The target is an acyl-CoA thioesterase from Streptomyces.

Target sequence: MAGGPAAPRPHPERLHRAHYSYWAPLRSRIGDVDSNQHVNFIALATWYDEAVAAFTLDSIGTTAGSPVPDLPPRSYRIRYLGEVTYPGDYEVALTVRSVDTGSVHYELGVFRGNTCLGVADAIGPRGEPSAGR

Starting minibinder sequence: MTLKEEITKKQEELVKKHKAGEKVTMEEAQEVMNLMNKFARETKEELVIPYIALRLLMVHKMKEDYKKYKEGKIDEVRPLNLSLN

Co-folded model of the target and the binder:
Amino acid sequence: MAGGPAAPRPHPERLHRAHYSYWAPLRSRIGDVDSNQHVNFIALATWYDEAVAAFTLDSIGTTAGSPVPDLPPRSYRIRYLGEVTYPGDYEVALTVRSVDTGSVHYELGVFRGNTCLGVADAIGPRGEPSAGR
Amino acid sequence: MTLKEEITKKQEELVKKHKAGEKVTMEEAQEVMNLMNKFARETKEELVIPYIALRLLMVHKMKEDYKKYKEGKIDEVRPLNLSLN
Repeated sequence: MAGGPAAPRPHPERLHRAHYSYWAPLRSRIGDVDSNQHVNFIALATWYDEAVAAFTLDSIGTTAGSPVPDLPPRSYRIRYLGEVTYPGDYEVALTVRSVDTGSVHYELGVFRGNTCLGVADAIGPRGEPSAGR
Repeated sequence: MTLKEEITKKQEELVKKHKAGEKVTMEEAQEVMNLMNKFARETKEELVIPYIALRLLMVHKMKEDYKKYKEGKIDEVRPLNLSLN
């Protein structure tokens, strides 16, 4: 289960539901697949961004009134592993890999059942300065 | 120039235009999205998307989805972009 694989592929643990602690259901729409039947990369990126925002609200900012969701990650690092199809019920999965001074590293995945269709990483500003990580 | 490098450069150009107050055209946005989709299908490698670039491209996607909805090609569009799920 150690990180640091010898190949460019995601660490195998990233492909399993047990790796993640936060889950958000999602349903695909016909518009998520573009008019040329290509997988729409931006739709997937949006799903990850929404999951990060939801996690942050649930974990840190809802009771204190902190605007943590107004501080999005600076970027997303995304890898497609399989195609999202329509219709389909999916889940976006998230876990916090690490917290450093000033930043949080999120690990993300998108699943249909037990099949991982993509993974992503996001480095965001550390949330509210309170102890509510 | 590799495909990843081309995408990165074009994302930076979109962000620069936006910060300068210039309009990003539908053609420019679609070109980047097409390259991203090609990259995802061909490589299985990571691609980095700056947040500002993501937002710009999503606006384009929303406009295209609305056009498709009016043409009867898709059966639902929500005007409230990314917060609907």

All structures and changes in binding described here come from computation, not measurement.

## Variant 1

The binder's helix 3 residue Asp65 grazes target Gly31. What does Asp65Ala do?

Predicted binding is about the same, so the starting design remains the incumbent. Alanine makes no steady contact, suggesting that the original touch contributes little.

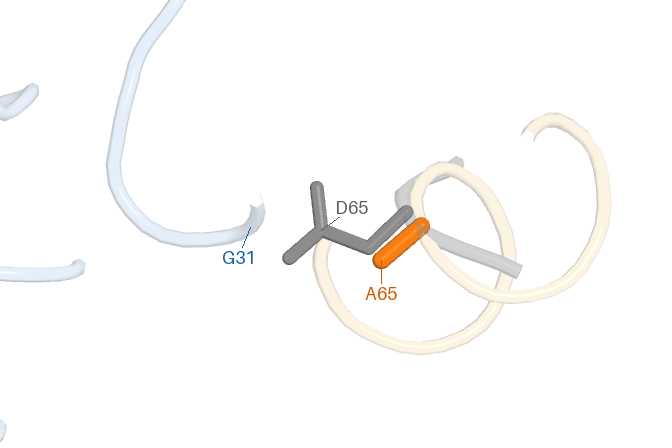
Asp65Ala near target Gly31, with the old side chain gray, the new one orange and target residues blue. In every panel, a dashed line is a polar contact in that particular model; the text follows the consensus of the predictions, so the two can differ.

## Variant 2

Binder Arg41 brushes target His38, Glu45 brushes target Ile78 and Arg79, Asp65 grazes target Gly31, and Ile74 rests on target Ile30. How does Arg41Glu/Glu45Gln/Asp65Glu/Ile74Val fare?

The model sees no real difference, and the incumbent stays. Glu41 reaches target Tyr80, while the shorter Val74 loses target Ile30. These contacts may be minor, or may offset each other.

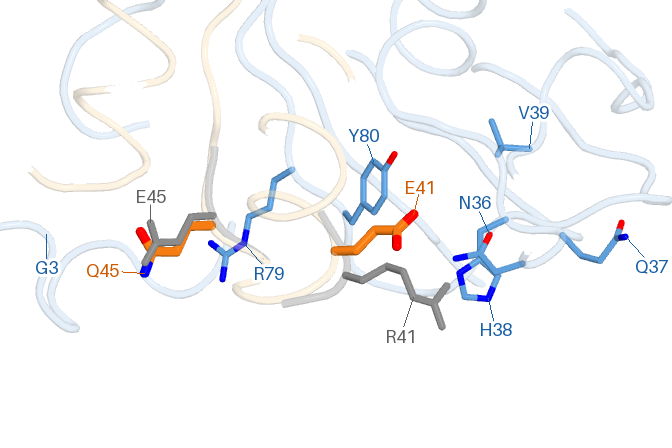
Arg41Glu/Glu45Gln with target residues including His38, Arg79 and Tyr80.

## Variant 3

The binder's strand residue Leu47 packs against target Phe41 and hydrogen-bonds by its backbone to target Ile78. Its helix 3 residue Leu54 contacts target Ile42, Ala45, Asp49 and Tyr76, and Glu45 is peripheral. What follows from Glu45Asp/Leu47Glu/Leu54Met?

The variant is far less likely to bind, by the model, and is dropped. No reliable complex emerges. Burying a charge against target Phe41 is a plausible cause, though no swap is isolated.

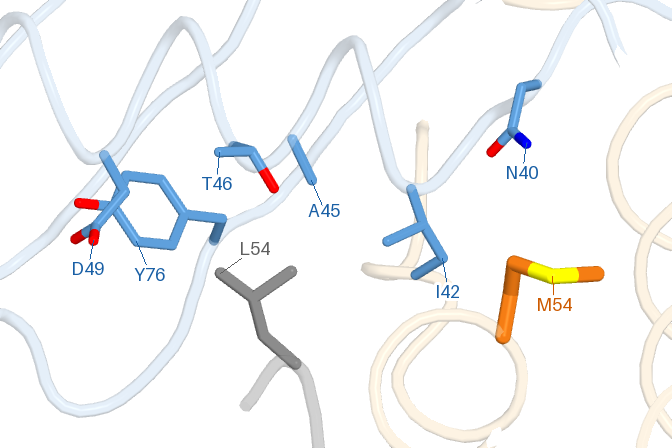
Leu54Met laid onto the earlier pose, near target Ile42, Ala45 and Tyr76.

## Variant 4

Ser83, in the binder's tail, has no steady target contact. Does Ser83Tyr matter?

Predicted binding hardly moves, and the swap is not kept. The ring settles against target Ala53 and Leu57, but extra contact this far out apparently adds little.

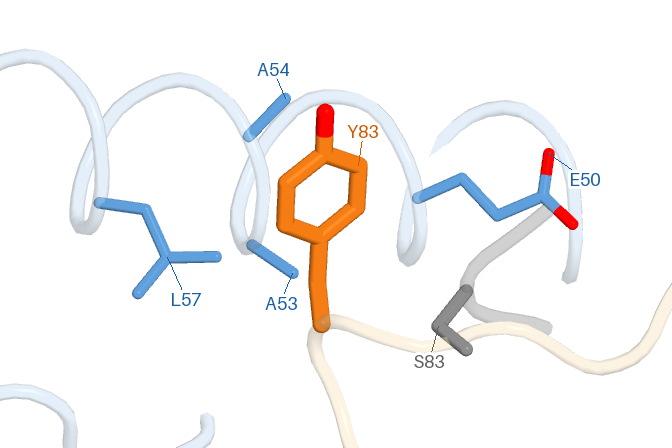
Ser83Tyr near target Ala53 and Leu57, with the old binder laid onto the new pose.

## Variant 5

On binder helix 2, Met33 contacts target Ile42, Asn37 hydrogen-bonds to target Asp34 and the Phe41 backbone, and Arg41 brushes target His38. Binder Leu54 lies against the target's helix. What about Met33Lys/Asn37Ser/Arg41His/Leu54Ala?

Predicted binding is weaker, so the incumbent holds. Lys33 only skims target Ile42, Ser37 lacks the backbone bond, and Ala54 gives up nearly all of leucine's packing. Any of these losses could contribute.

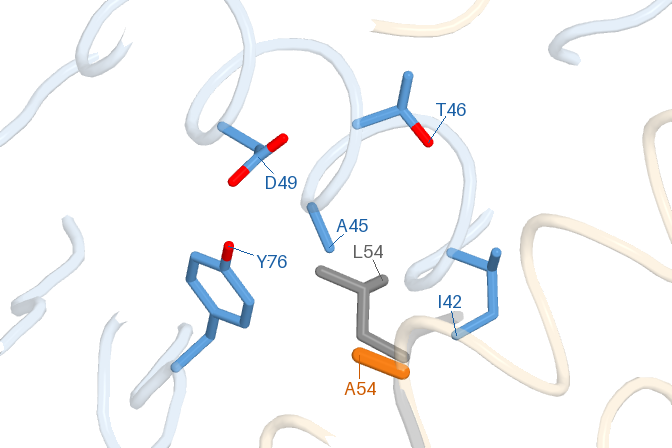
Leu54Ala facing target Ile42, Ala45, Asp49 and Tyr76.

## Variant 6

Glu46, just before the binder's strand, lies against target Arg77 and Arg79, forming a salt bridge with Arg77 but also approaching target Asp121. What does the shorter acid of Glu46Asp do?

It is expected to help, and this variant becomes the incumbent. Aspartate pairs with both arginines and no longer crowds target Asp121. The shorter reach probably preserves attraction while easing like-charge repulsion.

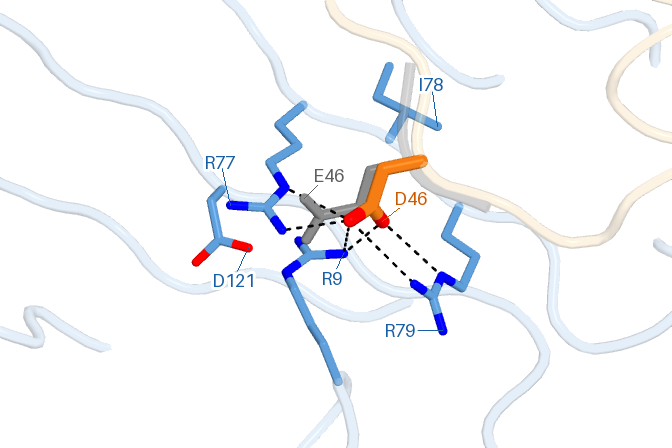
Glu46Asp with target Arg77, Arg79 and Asp121.

## Variant 7

Binder Arg41 now skims target Asp34 and Asn36, Asp46 pairs with the target arginines, Leu57 contacts target Ile42, and Leu80 has no steady partner. How does Arg41Phe/Asp46Thr/Leu57Tyr/Leu80Val compare?

It is about as likely to bind, by the model, and is not adopted. Thr46 loses the salt bridges, Tyr57 keeps target Ile42, and binder Phe41 gains target His38 and Tyr80. Either the new packing compensates or the charge at 46 is dispensable.

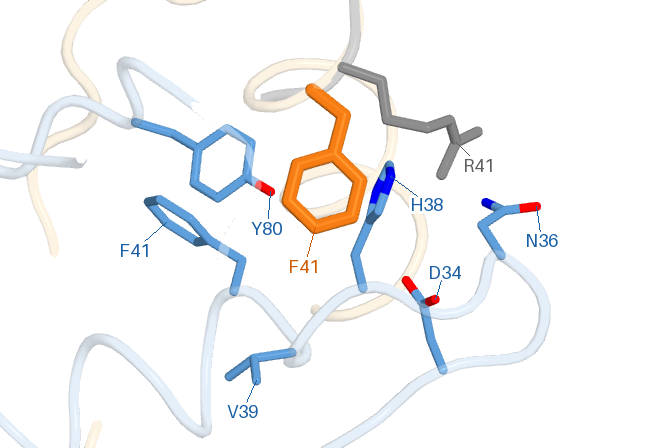
Arg41Phe near target His38 and Tyr80.

## Variant 8

Binder Asn37 and Lys61 hydrogen-bond to the backbones of target Phe41 and Gly31, respectively. Binder Leu47 rests on target Phe41, and Pro79 skims target Arg29 and Glu50. What comes of Asn37Leu/Leu47Val/Lys61Arg/Pro79Asp?

The combination is expected to hurt and is discarded. Val47 and Arg61 retain their predecessors' main contacts. Leu37 adds packing, but its side chain cannot hydrogen-bond, which may explain part of the decline.

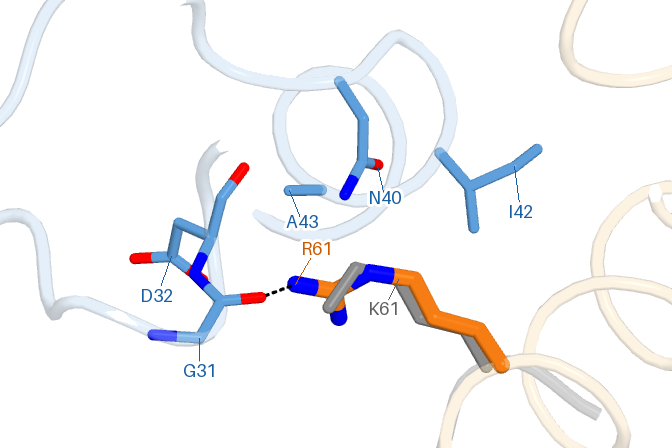
Lys61Arg near target Gly31, Asn40 and Ile42.

## Variant 9

Ala40, on binder helix 2, contacts target Tyr80. What does Ala40Gln change?

Predicted binding stays level, leaving the incumbent in place. Glutamine hydrogen-bonds to target Tyr80 and the backbones of target Val39 and Phe41. These bonds may only repay the cost of taking a polar group out of water.

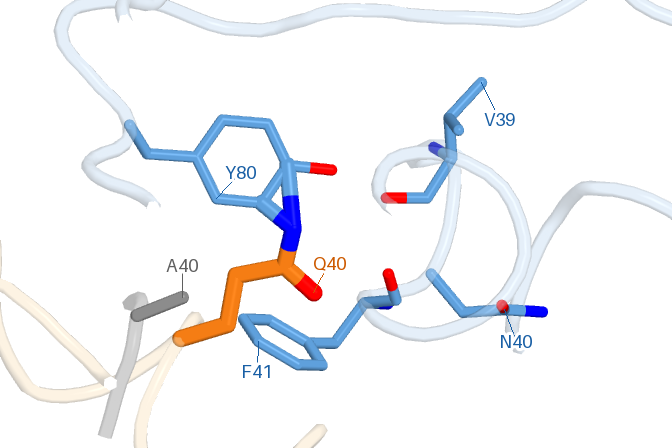
Ala40Gln with target Val39, Phe41 and Tyr80.

## Variant 10

In the binder's strand, Leu47 contacts target Phe41 and Val48 contacts target Arg77. Binder Leu54 and Leu57 meet target Ile42. How does Leu47Glu/Val48Ala/Leu54Trp/Leu57Val do?

Predicted binding is much weaker, and the variant is rejected. The model cannot place it reliably. Added charge, a bulky ring and trimmed side chains could each upset the hydrophobic fit.

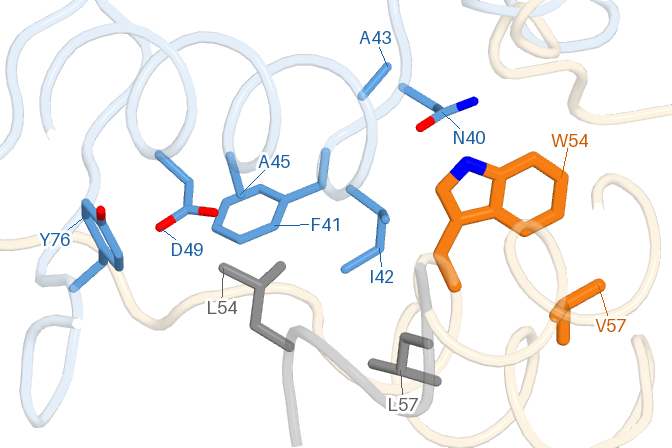
Leu54Trp/Leu57Val laid onto the earlier pose, near target Ile42, Ala45 and Tyr76.

## Variant 11

Binder Met36 lies against target Phe41 and Ile42, Ala40 meets target Tyr80, and Glu64 has no steady contact. What is the effect of Met36Gln/Ala40Gln/Glu64Arg?

Predicted binding is stronger, making this the incumbent. Gln36 keeps methionine's partners, Gln40 bonds to the target Val39 backbone and packs against target Phe41 and Tyr80, and Arg64 grazes target Gly31 and Asn40. Since Ala40Gln alone is neutral, the gain probably needs at least one of the other swaps.

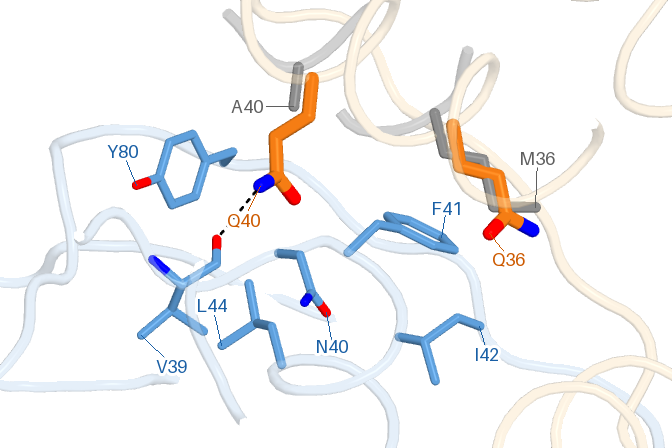
Met36Gln/Ala40Gln around target Val39, Phe41, Ile42 and Tyr80.

## Variant 12

Binder Met33 contacts target Ile42, and Asp46 pairs with target Arg77. In the binder's strand, Ile49 packs against target Phe41 and backbone-bonds to target Tyr76, while Pro50 skims target Arg74 and Ser75. What about Met33Thr/Asp46Thr/Ile49Phe/Pro50Leu?

These swaps are expected to hurt badly and are dropped. No trustworthy pose results. Thr46 is tolerated in variant 7, so suspicion falls on the others, perhaps through crowding or reshaping of the strand.

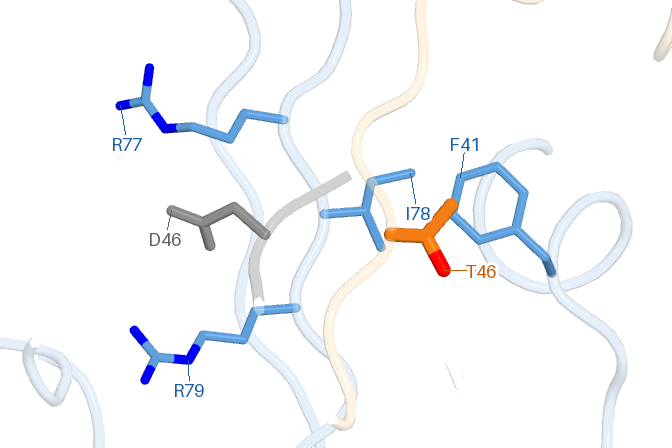
Asp46Thr laid onto the earlier pose, beside target Arg77 and Arg79.

## Variant 13

Binder Leu47 contacts target Phe41 and Leu54 contacts target Ala45, Asp49 and Tyr76. Binder Arg55 and Glu76 form salt bridges with target Asp49 and Arg27, respectively. Where does Leu47Phe/Leu54Thr/Arg55His/Glu76Asp land?

By the model, it is much less likely to bind, so the incumbent stays. Without a dependable pose the cause is uncertain. Phenylalanine may be too large for 47, and threonine too small and polar for 54.

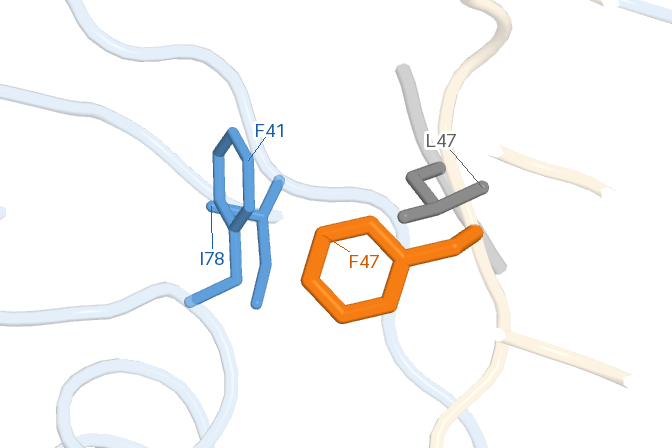
Leu47Phe with target Phe41 and Ile78.

## Variant 14

Binder Gln36 rests against target Phe41 and Ile42. How does the more hydrophobic Gln36Ile compare?

Predicted binding weakens, and glutamine stays. Isoleucine keeps the same partners, but neighboring binder Asn37 loses its bond to the target Phe41 backbone. A branched side chain may fit here less easily than flexible methionine or glutamine.

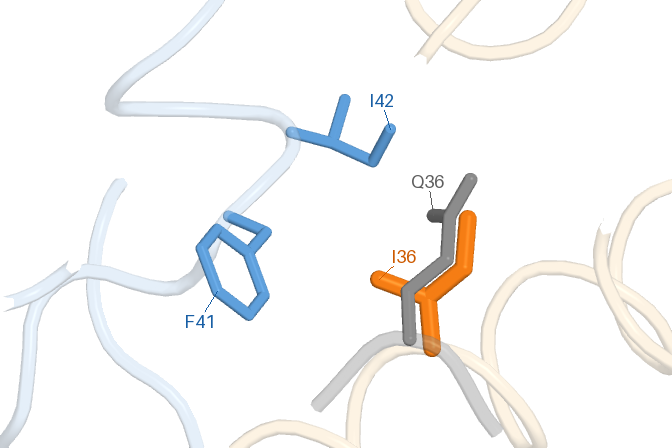
Gln36Ile against target Phe41 and Ile42.

## Variant 15

Binder Asn37 and Leu47 engage target Phe41, and Val48 contacts target Arg77. Binder Tyr51 lies against target Pro72 and backbone-bonds to target Arg74. What does Asn37Leu/Leu47Gln/Val48Gly/Tyr51Phe do?

A large loss of binding is predicted, and nothing is kept. The complex cannot be modelled confidently. Glycine may loosen the strand while glutamine weakens its hydrophobic packing.

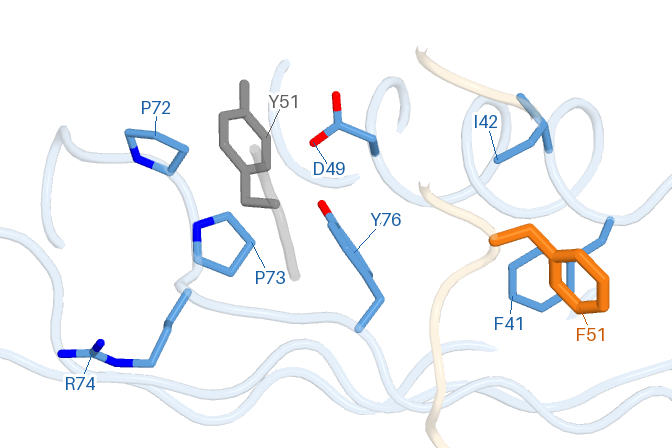
Tyr51Phe laid onto the earlier pose, near target Pro72, Pro73 and Arg74.

## Variant 16

Binder Asp46 and Val48 both contact target Arg77, while Leu57 meets target Ile42. How does Asp46Phe/Val48Glu/Leu57Ala fare?

Predicted binding is far weaker, and the incumbent holds. The pose shifts: Phe46 takes up the contacts with target Phe41 and Ile78 that Leu47 made, and Glu48 moves to target Ser75. This suggests that the strand slips out of register.

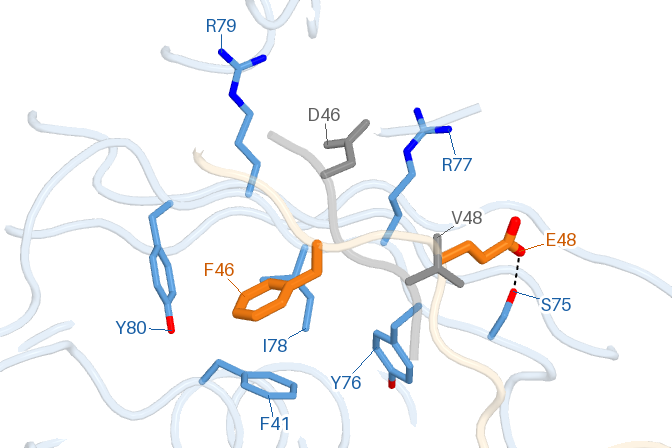
Asp46Phe/Val48Glu with target Phe41, Ser75, Arg77 and Ile78.

## Variant 17

The binder's loop residue Lys44 hydrogen-bonds through its backbone to target Arg79. Does Lys44His make a difference?

Predicted binding is essentially unchanged, so lysine stays. Histidine retains the bond, as expected for an interaction that does not use the side chain.

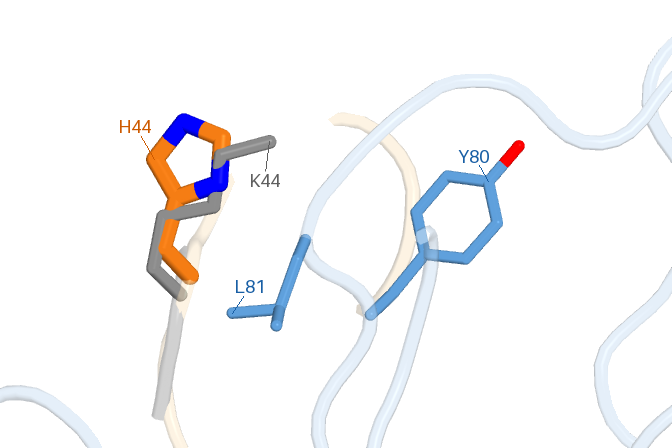
Lys44His near target Tyr80 and Leu81.

## Variant 18

Binder Lys4 and Ile52 have no steady target contacts. Binder Arg64 grazes target Gly31 and Asn40, and Asp75 grazes target Ile30. What follows from Lys4Leu/Ile52Glu/Arg64Ser/Asp75Asn?

The variant is more likely to bind, by the model, and becomes the incumbent. None of the new residues touches the target steadily. Binder Lys61 regains target Asn40, but the contacts do not really explain the improvement.

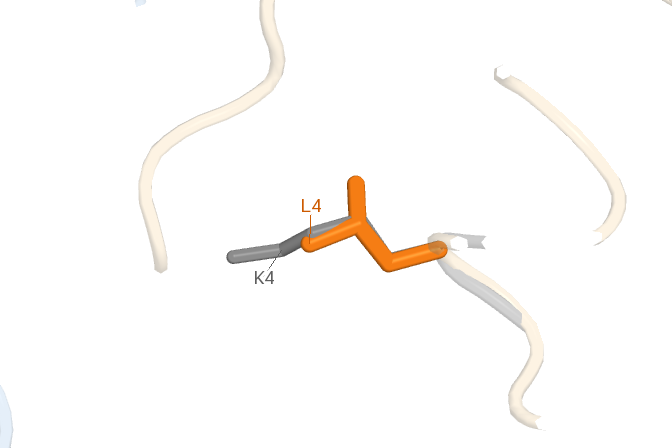
Lys4Leu, with no target residue close enough to be drawn.

## Variant 19

Binder Gln40 and Lys61 bond to the backbones of target Val39 and Gly31, respectively. Binder Asp46 pairs with target Arg79, and Ile49 packs against target Phe41. What about Gln40Leu/Asp46Phe/Ile49Thr/Lys61Val?

The set is expected to hurt greatly and is discarded. The pose shifts, Leu40 and Val61 lose the hydrogen bonds, Phe46 loses the salt bridge, and Thr49 leaves target Phe41. Added hydrophobic contact apparently cannot make up for these losses.

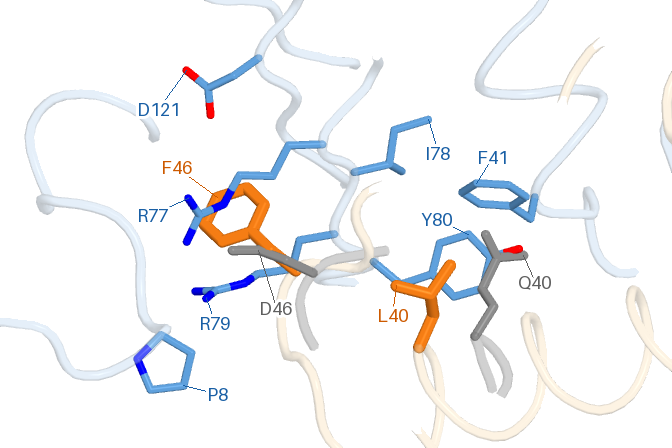
Gln40Leu/Asp46Phe near target Phe41, Arg77, Arg79 and Tyr80.

## The final design

Variant 18 is the best overall, carrying Lys4Leu/Met36Gln/Ala40Gln/Glu46Asp/Ile52Glu/Glu64Ser/Asp75Asn relative to the start. Its predicted binding is far stronger, and its interface is modelled with confidence.

Final sequence: MTLLEEITKKQEELVKKHKAGEKVTMEEAQEVMNLQNKFQRETKEDLVIPYEALRLLMVHKMKSDYKKYKEGKINEVRPLNLSLN

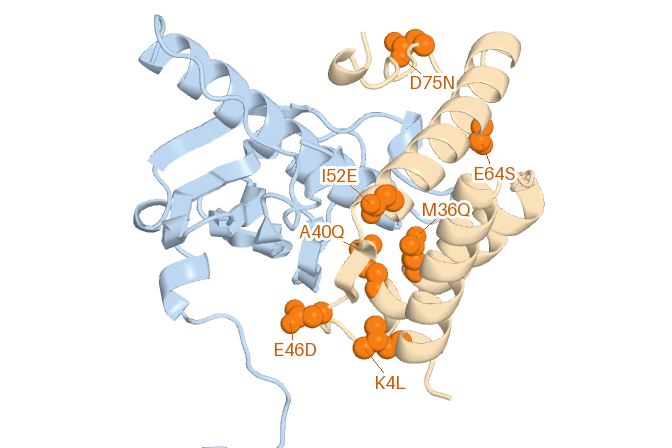
The final complex, with the target pale blue, the binder pale orange and side chains that differ from the start as orange spheres.

## What the predictions favor

The predictions favor a binder whose Leu47, Ile49 and Tyr51 pair backbone to backbone with target Ile78, Tyr76 and Arg74. Medium-sized hydrophobic side chains appear to carry the interface: binder Leu47 and Ile49 on target Phe41, Val48 on target Arg77, and Met33, Leu54 and Leu57 on target Ile42. Every variant altering binder 47, 48, 49 or 54 fares worse, although none changes those positions alone.

Around this core, the model favors polar binder residues that reach the target's backbone: Asn37, Gln40 and Lys61. Binder position 46 does better with aspartate than glutamate beside the target arginines, and position 36 does better with unbranched glutamine than isoleucine.

Avoid charge or major size changes in the core, glycine in the strand, and phenylalanine at binder 46, which twice accompanies a shifted pose. Single swaps at binder 44, 65 and 83 make little predicted difference.